Shaping a nanobody against a YCII-related domain

An exposed strand beside helices and loops poses a mixed chemical problem: a binder must satisfy backbone hydrogen bonds, cover nonpolar patches and accommodate charged side chains, all in one pose. The site here was on a YCII-related domain-containing protein from Azospirillum baldaniorum, and the binder was a 113-residue nanobody. Every structure and binding effect below was computed, and none was measured.

Target sequence: MIWAIWCKDSGRAAAIRSQFGKDHSAYLTASPLPILMAGPLTGDDGEGSAGSLILVEADSRGAVEAFVSGDPFAVHGVWESFEVQAFRMSRKNL

Starting nanobody: DVQLVESGGGLVQPGGSLRLSCAASESTISRYNIAWYRQGPGEQRELVAVIYIGGITEYADSVKGRFTISRDNAKNMVYLLMSNLRPEDTAVYYCNRSTSAPWGQGTQVTVSS

Predicted complex (target, then binder):
Amino acid sequence: MIWAIWCKDSGRAAAIRSQFGKDHSAYLTASPLPILMAGPLTGDDGEGSAGSLILVEADSRGAVEAFVSGDPFAVHGVWESFEVQAFRMSRKNL
Amino acid sequence: DVQLVESGGGLVQPGGSLRLSCAASESTISRYNIAWYRQGPGEQRELVAVIYIGGITEYADSVKGRFTISRDNAKNMVYLLMSNLRPEDTAVYYCNRSTSAPWGQGTQVTVSS
């Protein structure tokens, strides 16, 4: 099953996101869950960062929540919160 | 979306201990950073301690070594254990998931001989 993860940046993110960016990238690269896409959420002009959007395959919500909670951005407070929602890909144009 | 309710405040003597509780309305506390703040009389609200989603903690310098924040996801609770309390720790204490989220009523801590 595919799961959508919406992570919201904290007020501290602008100050520390670059500090943990390599660790975050390494975490996603080493992911035990197949990642279909991932990237920062931005301002309306495509600049800055407001959070992260991640699509993963997993057998349960619990597996997804454990995966997100281990991310360096979760561990070090780049993200203030996340939401998880089951997702059915009815259309793909990328 | 999570409602947080503070409790456990009271009157305590200097050098005493107190444990504050932050109860969540739903079993979603694990998806948020949770922090304790305090506001003394005539003062601005200040950050006291934070526990991040992944479990790392940070403290204001004024409380390091005396206060411990912890989270019990099974009970949907965050705690602030306060030790070696001083009169300067007198404040209303709040827990919140962000400074832009609604504040609860808080819990009063009074340190007085």

Numbering runs sequentially along each chain rather than following an antibody scheme. In the starting model, binder Arg31 and Asn33 in CDR1 paired through their backbones with the target's strand residues Phe82 and Glu80, while Tyr32 lay against the target's Ser81. In CDR2, Tyr52 and Glu58 reached the target's loop residue Arg12, and Ile53 and Ile56 touched the helical stretch nearby. Each round altered the running best, which at first was this design.

1. With p.Tyr52Glu/p.Ile53Thr in CDR2, predicted affinity fell sharply, and the binder could not be placed reliably. Tyr52 had hydrogen-bonded to the target's Arg12 and covered His76 and Gly77, while Ile53 had rested against the target's Ser69, Ala74, Ser81 and Phe82. Glutamate could in principle pair with arginine, but both replacements offered less nonpolar surface, a plausible source of the loss.

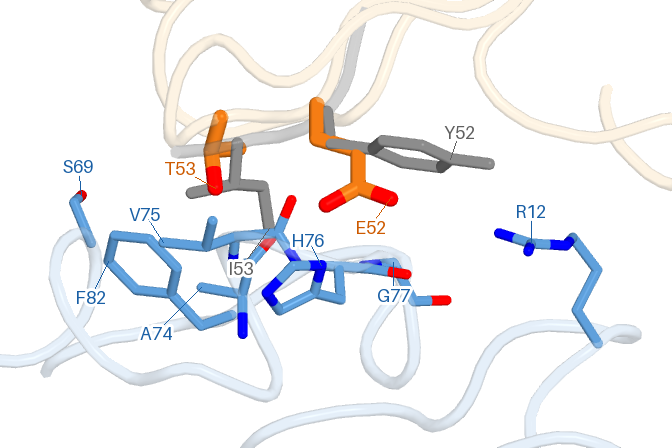
The p.Tyr52Glu/p.Ile53Thr variant laid onto the earlier pose near target Arg12, His76 and Phe82, with old side chains gray, new ones orange and target residues blue. Each close-up shows one of several predicted models, with close polar atoms joined by dashes; only those that persist from model to model count as bonds in the text.

2. The combination p.Arg31Phe/p.Tyr32Thr/p.Gly54Ala was predicted to destabilize the complex severely, leaving no trustworthy pose. It removed Arg31's salt bridge to the target's Glu83 and the ring that had lain against the target's Ser81. It also added a methyl group where Gly54 had skimmed the target's Ser69, Ala74 and Val75. Any of these could have been responsible.

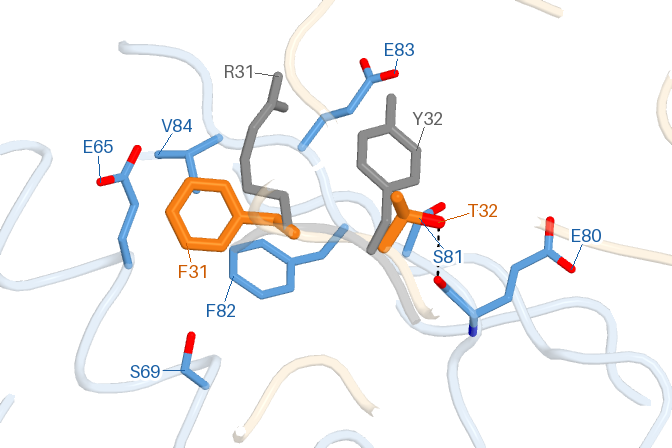
Binder p.Arg31Phe/p.Tyr32Thr beside target Glu65, Ser81, Phe82 and Glu83.

3. Next came p.Ser30Ala/p.Gly54Arg, which scored far below the running best and had no dependable placement. Ser30, in CDR1, had only brushed the target's Ser69 and Phe82, so alanine gave up little obvious contact. The likelier problem was a long, charged arginine where glycine had sat near the target's helical surface, although the changes were not separated.

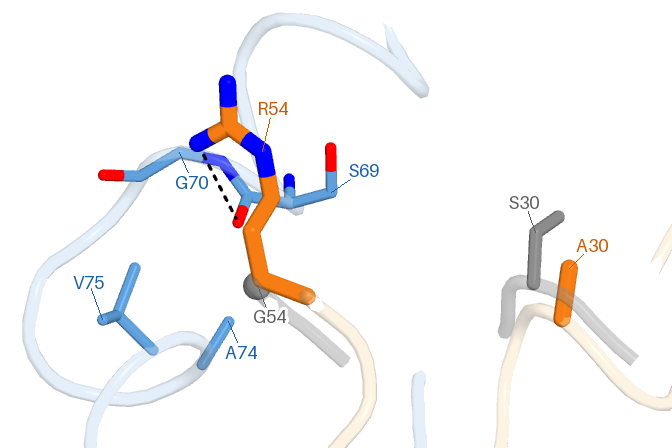
Binder p.Ser30Ala/p.Gly54Arg with target Ser69, Gly70, Ala74 and Val75.

4. The modelled interaction got much weaker with p.Ser30Lys/p.Tyr52Glu/p.Glu58Gly, and the pose was again uncertain. The target's Arg12 was deprived of its original partners, the Tyr52 hydroxyl and the Glu58 carboxylate. Moving the negative charge to position 52 evidently did not rescue this combination, and the effect of Lys30 could not be read.

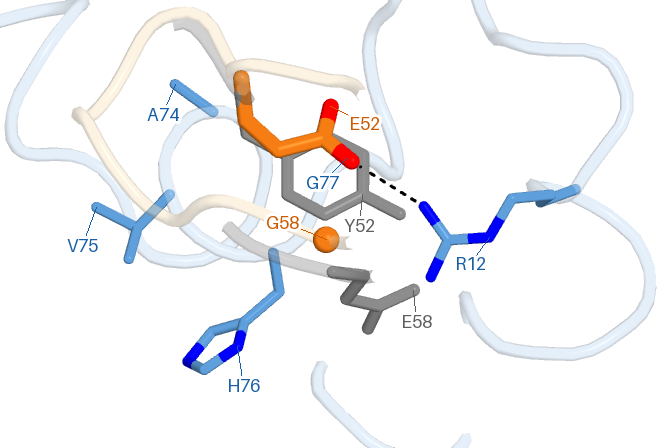
Binder p.Tyr52Glu/p.Glu58Gly near target Arg12, His76 and Gly77.

5. For p.Arg31Glu/p.Gly54Leu/p.Ile56Leu, predicted affinity dropped steeply, with no convincing binding geometry. Reversing the charge at position 31 would have turned the attraction to the target's Glu83 into repulsion, with the target's Glu65 also nearby. Leu54 added bulk, while Leu56 reshaped the side chain that had touched the target's Val75. The first two looked the more disruptive chemically.

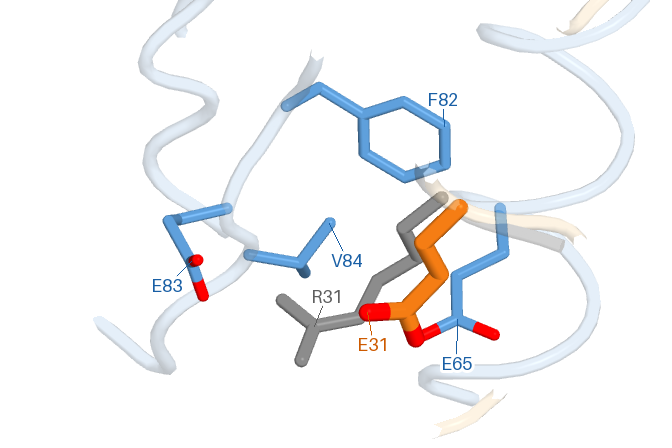
The variant carrying p.Arg31Glu, laid onto the earlier pose beside target Glu65, Phe82 and Glu83.

6. The CDR1 pair p.Ser30Arg/p.Arg31Tyr was predicted to stabilize the complex greatly and became the running best. Where serine had made only glancing contact, Arg30 lay along the target's helix residue Glu65 and formed a salt bridge with it. Tyr31 gave up the salt bridge to the target's Glu83, but kept the backbone hydrogen bond and packing with Phe82, and both touched and hydrogen-bonded to Glu65. Engaging this glutamate probably drove the gain, though neither change could claim it alone.

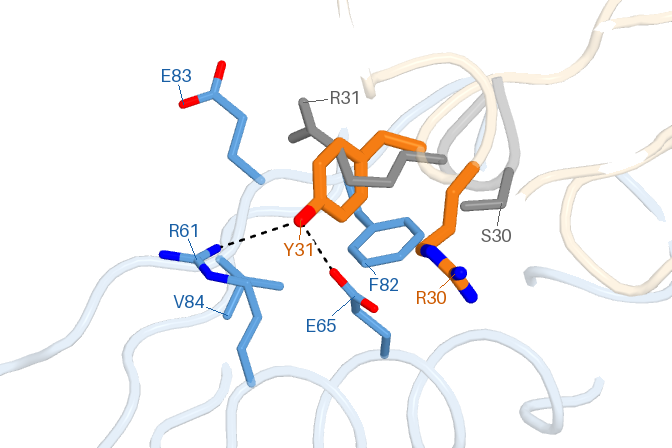
Binder p.Ser30Arg/p.Arg31Tyr with target Arg61, Glu65, Phe82 and Glu83.

7. Introducing p.Tyr32Phe/p.Ala101Asp left predicted affinity about level, so the running best stayed. Phe32 rested against the target's Ser81 as tyrosine had, suggesting that the hydroxyl contributed little. Position 101, in CDR3, made no lasting contact with the target as either residue.

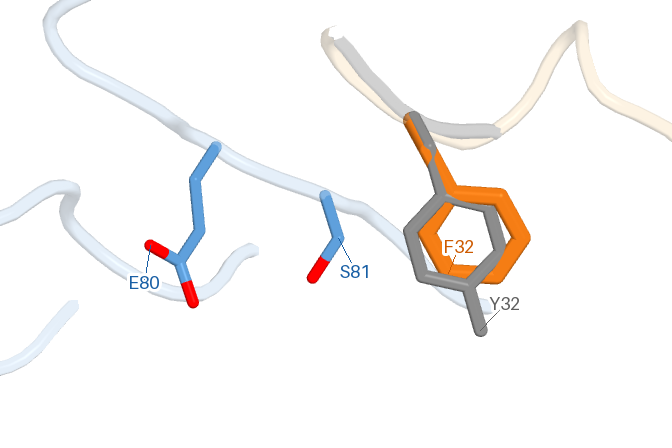
Binder p.Tyr32Phe beside target Glu80 and Ser81.

8. The variant p.Tyr52Val/p.Ile53Ser scored well below the running best, and its position on the target was unresolved. Valine could not supply Tyr52's hydrogen bond to the target's Arg12 and had less reach toward Gly77. Serine removed most of the hydrocarbon that Ile53 had set against the target's Ala74 and Phe82. As in round 1, shrinking both residues probably left too little surface covered.

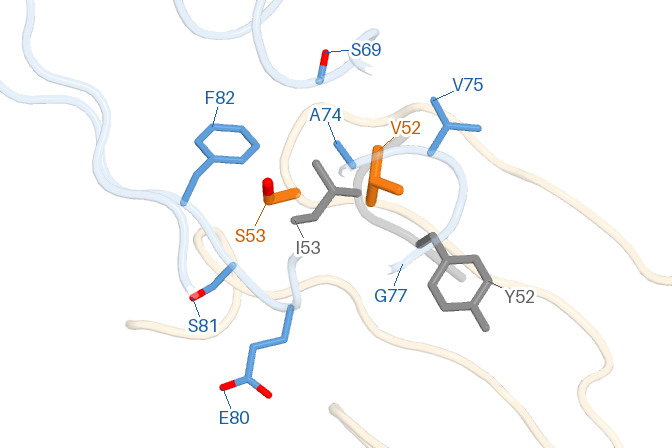
Binder p.Tyr52Val/p.Ile53Ser near target Ala74, Gly77 and Phe82.

9. With p.Tyr32Asn/p.Gly54Ser, the modelled interaction weakened greatly and no reliable pose emerged. Asparagine replaced the ring over the target's Ser81 with a short amide, and serine put a side chain near the target's Ala74 and Val75. Round 2 had also combined loss of this ring with loss of the glycine, so the two effects remained entangled.

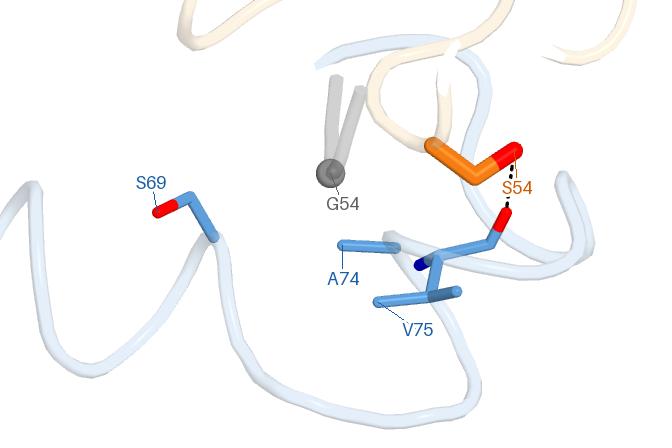
Binder p.Gly54Ser near target Ser69, Ala74 and Val75.

10. Predicted affinity rose with p.Tyr52Leu/p.Ile56Met, and both changes were carried forward. Leu52 lost the hydrogen bond to the target's Arg12 but lay against His76 as well as Gly77. Met56 kept the contact with the target's Val75, and Ile53 gained one with the target's Glu80. Better nonpolar fit may have been the reason; in this setting, at least, the hydroxyl at position 52 was dispensable.

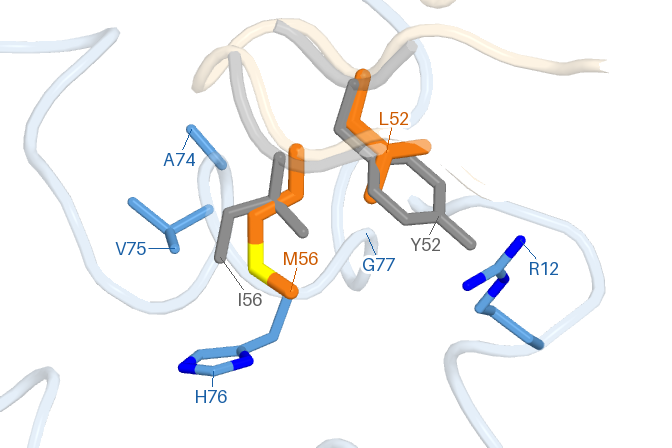
Binder p.Tyr52Leu/p.Ile56Met with target Arg12, Val75, His76 and Gly77.

11. Back in CDR1, p.Arg30Tyr/p.Tyr31Phe was predicted to destabilize the complex heavily, and the binder had no credible placement. The changes removed the charge and the hydroxyl that had bonded to the target's Glu65. Aromatic bulk at these positions was apparently no substitute for that polar pairing.

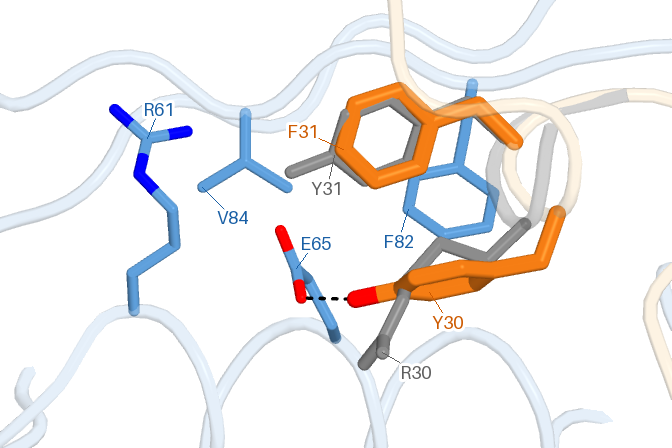
Binder p.Arg30Tyr/p.Tyr31Phe beside target Arg61, Glu65 and Phe82.

12. The pair p.Leu52Tyr/p.Thr99Val scored about even with the running best and was not kept. Tyr52 regained its hydrogen bond to the target's Arg12 and covered Val75, His76 and Gly77, while Met56 also reached His76. However, Glu58 lost its salt bridge to the target's Arg12, and Ile53 its contact with the target's Glu80, so gains and losses may have cancelled. CDR3 position 99 had no steady contact before or after.

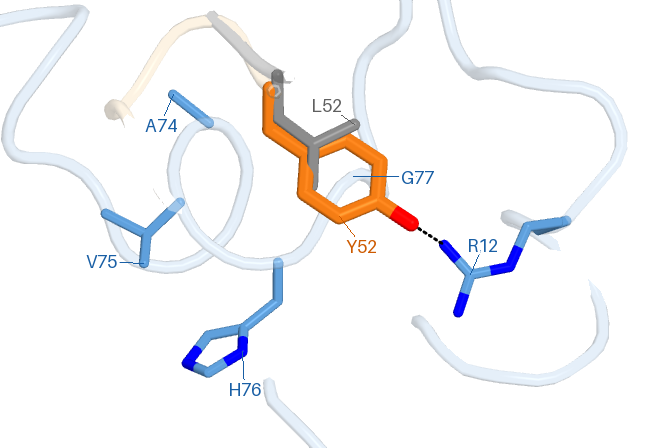
Binder p.Leu52Tyr with target Arg12, Val75, His76 and Gly77.

13. The modelled interaction got stronger with p.Tyr32Phe/p.Leu52Tyr/p.Met56Gly, making this the running best. Phe32 stayed against the target's Ser81, and Tyr52 made the same contacts as in round 12, this time with the salt bridge from Glu58 to the target's Arg12 intact. Gly56 only grazed the target's Val75, and Ile53 left the target's Ser69. Removing methionine may have let the tyrosine settle, since the other two changes had appeared in neutral rounds, but Gly56 was never tested alone.

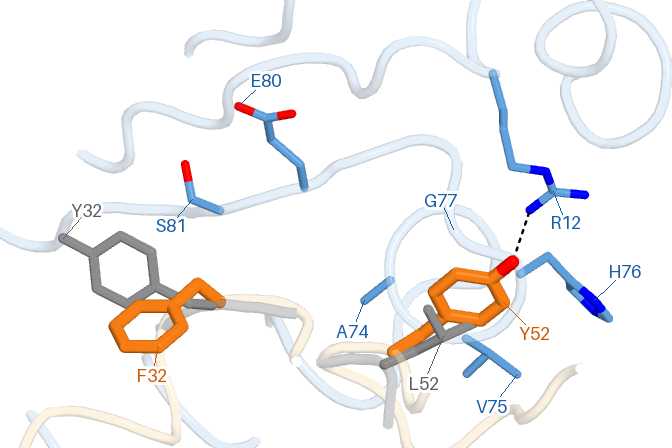
Binder p.Tyr32Phe/p.Leu52Tyr near target Arg12, Val75, His76 and Ser81.

14. After p.Tyr31Val/p.Tyr52Ile, predicted affinity fell a long way and the binder shifted on the target. Val31 kept the backbone bond and packing with the target's Phe82 but no longer reached Glu65. Ile52 touched only the target's His76, giving up Arg12, Val75 and Gly77. Short, branched side chains seemed unable to span what the tyrosines had.

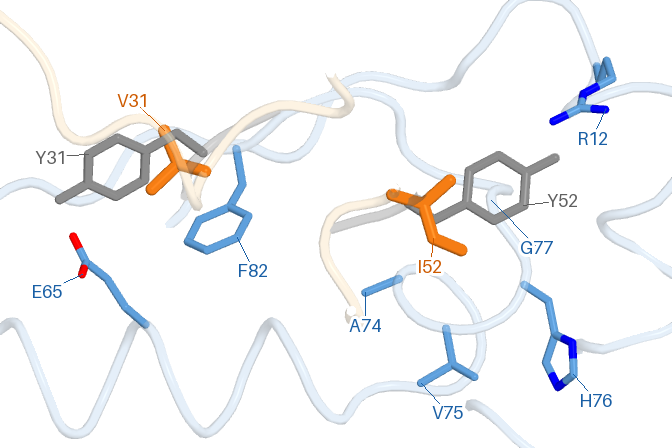
Binder p.Tyr31Val/p.Tyr52Ile with target Arg12, Glu65, His76 and Phe82.

15. The chemically conservative p.Tyr31Phe/p.Ile53Leu scored far below the running best. Phe31 preserved the packing against the target's Glu65 and Phe82, but could not hydrogen-bond to Glu65. Leu53 still met the target's Ala74, Trp79, Ser81 and Phe82, losing Glu80. The contact differences were modest for so large a drop; a carboxylate covered without its hydrogen-bond donor, or poorer fit from leucine's branching, might have contributed.

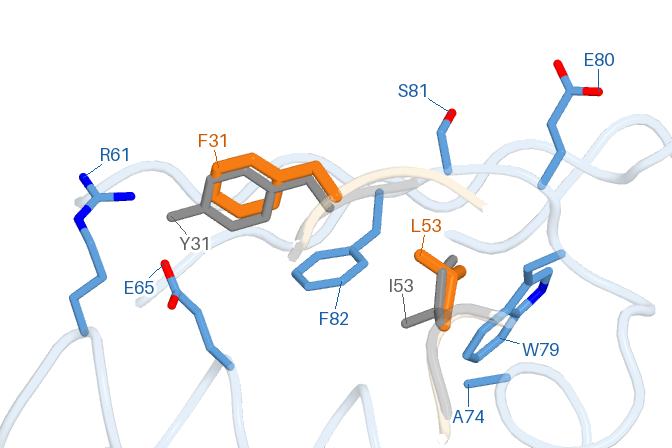
Binder p.Tyr31Phe/p.Ile53Leu near target Glu65, Ala74, Trp79, Glu80 and Phe82.

16. Restoring two starting residues through p.Tyr31Arg/p.Phe32Tyr made the modelled interaction weaker. Arg31 recovered its salt bridge to the target's Glu83 and added a hydrogen bond to the Phe82 backbone, but gave up Glu65. Tyr32 still lay against the target's Ser81, and Ile53 regained the target's Ser69. Because the tyrosine and phenylalanine exchange had looked neutral in round 7, the loss probably came from position 31.

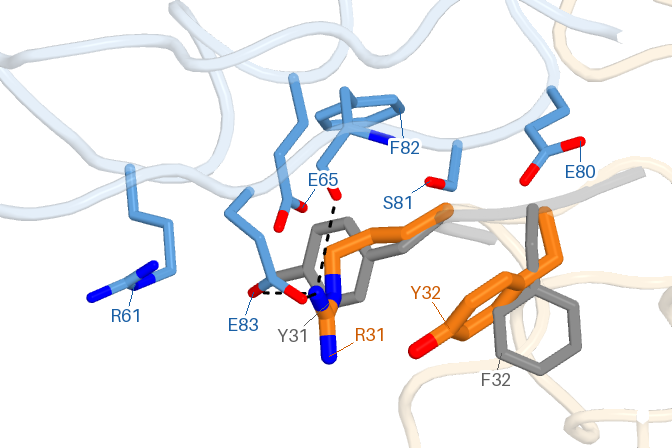
Binder p.Tyr31Arg/p.Phe32Tyr with target Glu65, Ser81, Phe82 and Glu83.

17. A large fall in predicted affinity followed p.Arg30Tyr/p.Gly54Ser. Tyr30 still touched the target's Glu65, with a hydrogen bond replacing the salt bridge. Gly54 had by now formed a backbone hydrogen bond to the target's Ala74, which Ser54 exchanged for contact with Val75. Tyr52 lost the target's Val75 and His76, and Glu58 its salt bridge to Arg12, suggesting that CDR2 had been disturbed. New contacts from Tyr31 to the target's Arg61 and from Ile53 to the target's Ser69 did not compensate.

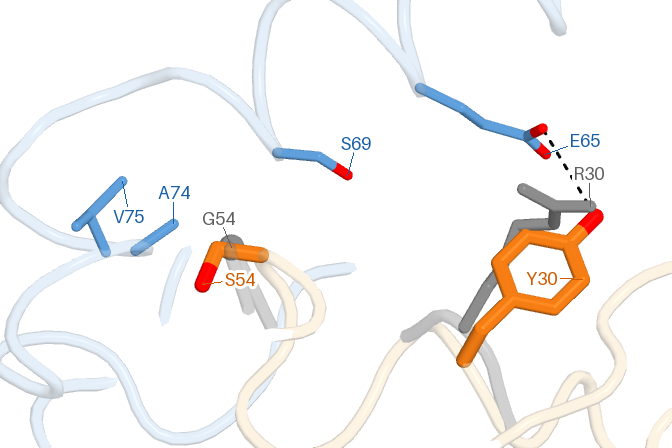
Binder p.Arg30Tyr/p.Gly54Ser beside target Glu65, Ala74 and Val75.

18. The CDR2 pair p.Ile53His/p.Gly54Leu was predicted to destabilize the complex severely, and no pose could be trusted. Histidine put a polar ring where isoleucine had fitted among the target's Ala74, Trp79, Glu80, Ser81 and Phe82. Leucine probably crowded the close backbone approach to the target's Ala74, though either change could have sufficed.

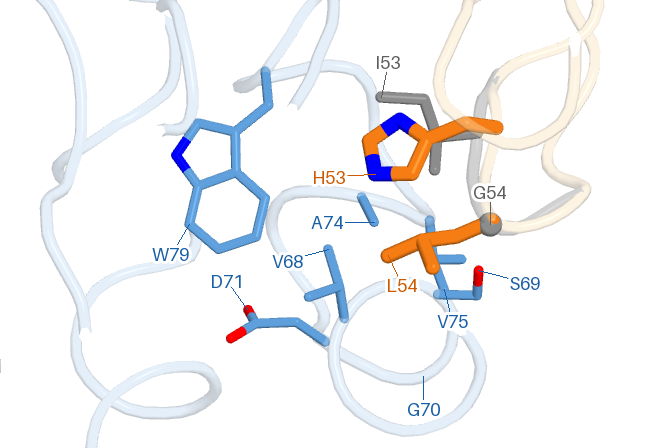
The p.Ile53His/p.Gly54Leu variant laid onto the earlier pose near target Ser69, Ala74, Val75 and Trp79.

The best design overall came from round 13. It differed from the start by p.Ser30Arg/p.Arg31Tyr/p.Tyr32Phe/p.Ile56Gly, scored far above it and had a confidently predicted interface.

Final nanobody: DVQLVESGGGLVQPGGSLRLSCAASESTIRYFNIAWYRQGPGEQRELVAVIYIGGGTEYADSVKGRFTISRDNAKNMVYLLMSNLRPEDTAVYYCNRSTSAPWGQGTQVTVSS

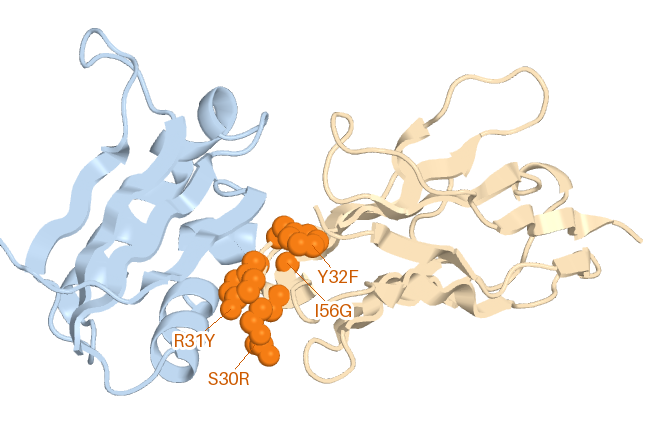
The whole final complex, with the target pale blue, the binder pale orange and side chains that differ from the start as orange spheres.

For this target, the predictions favored a binder that paired with the exposed strand and gripped the features beside it. In CDR1, that meant a positive arginine at 30 and a hydroxyl-bearing tyrosine at 31, both directed at the target's Glu65, and an aromatic ring at 32 over the target's Ser81. Backbone bonds from Tyr31 and the never-varied Asn33 to the target's Phe82 and Glu80 held the strand pairing.

In CDR2, they favored tyrosine or leucine at 52 over the target's His76 and Gly77, nonpolar isoleucine at 53 between helix and strand, glycine at 54 beside the target's Ala74, and an acidic Glu58 facing the target's Arg12. Position 56 needed no side chain when Tyr52 was present, and the CDR3 positions tried showed little effect.

The predictions argued against dropping the polar groups aimed at the target's Glu65, putting an acid at binder position 31 or 52, shrinking Ile53 or making it polar, and adding any side chain at 54. Each warning rested on combined changes, so the pattern was firmer than the blame on any single residue.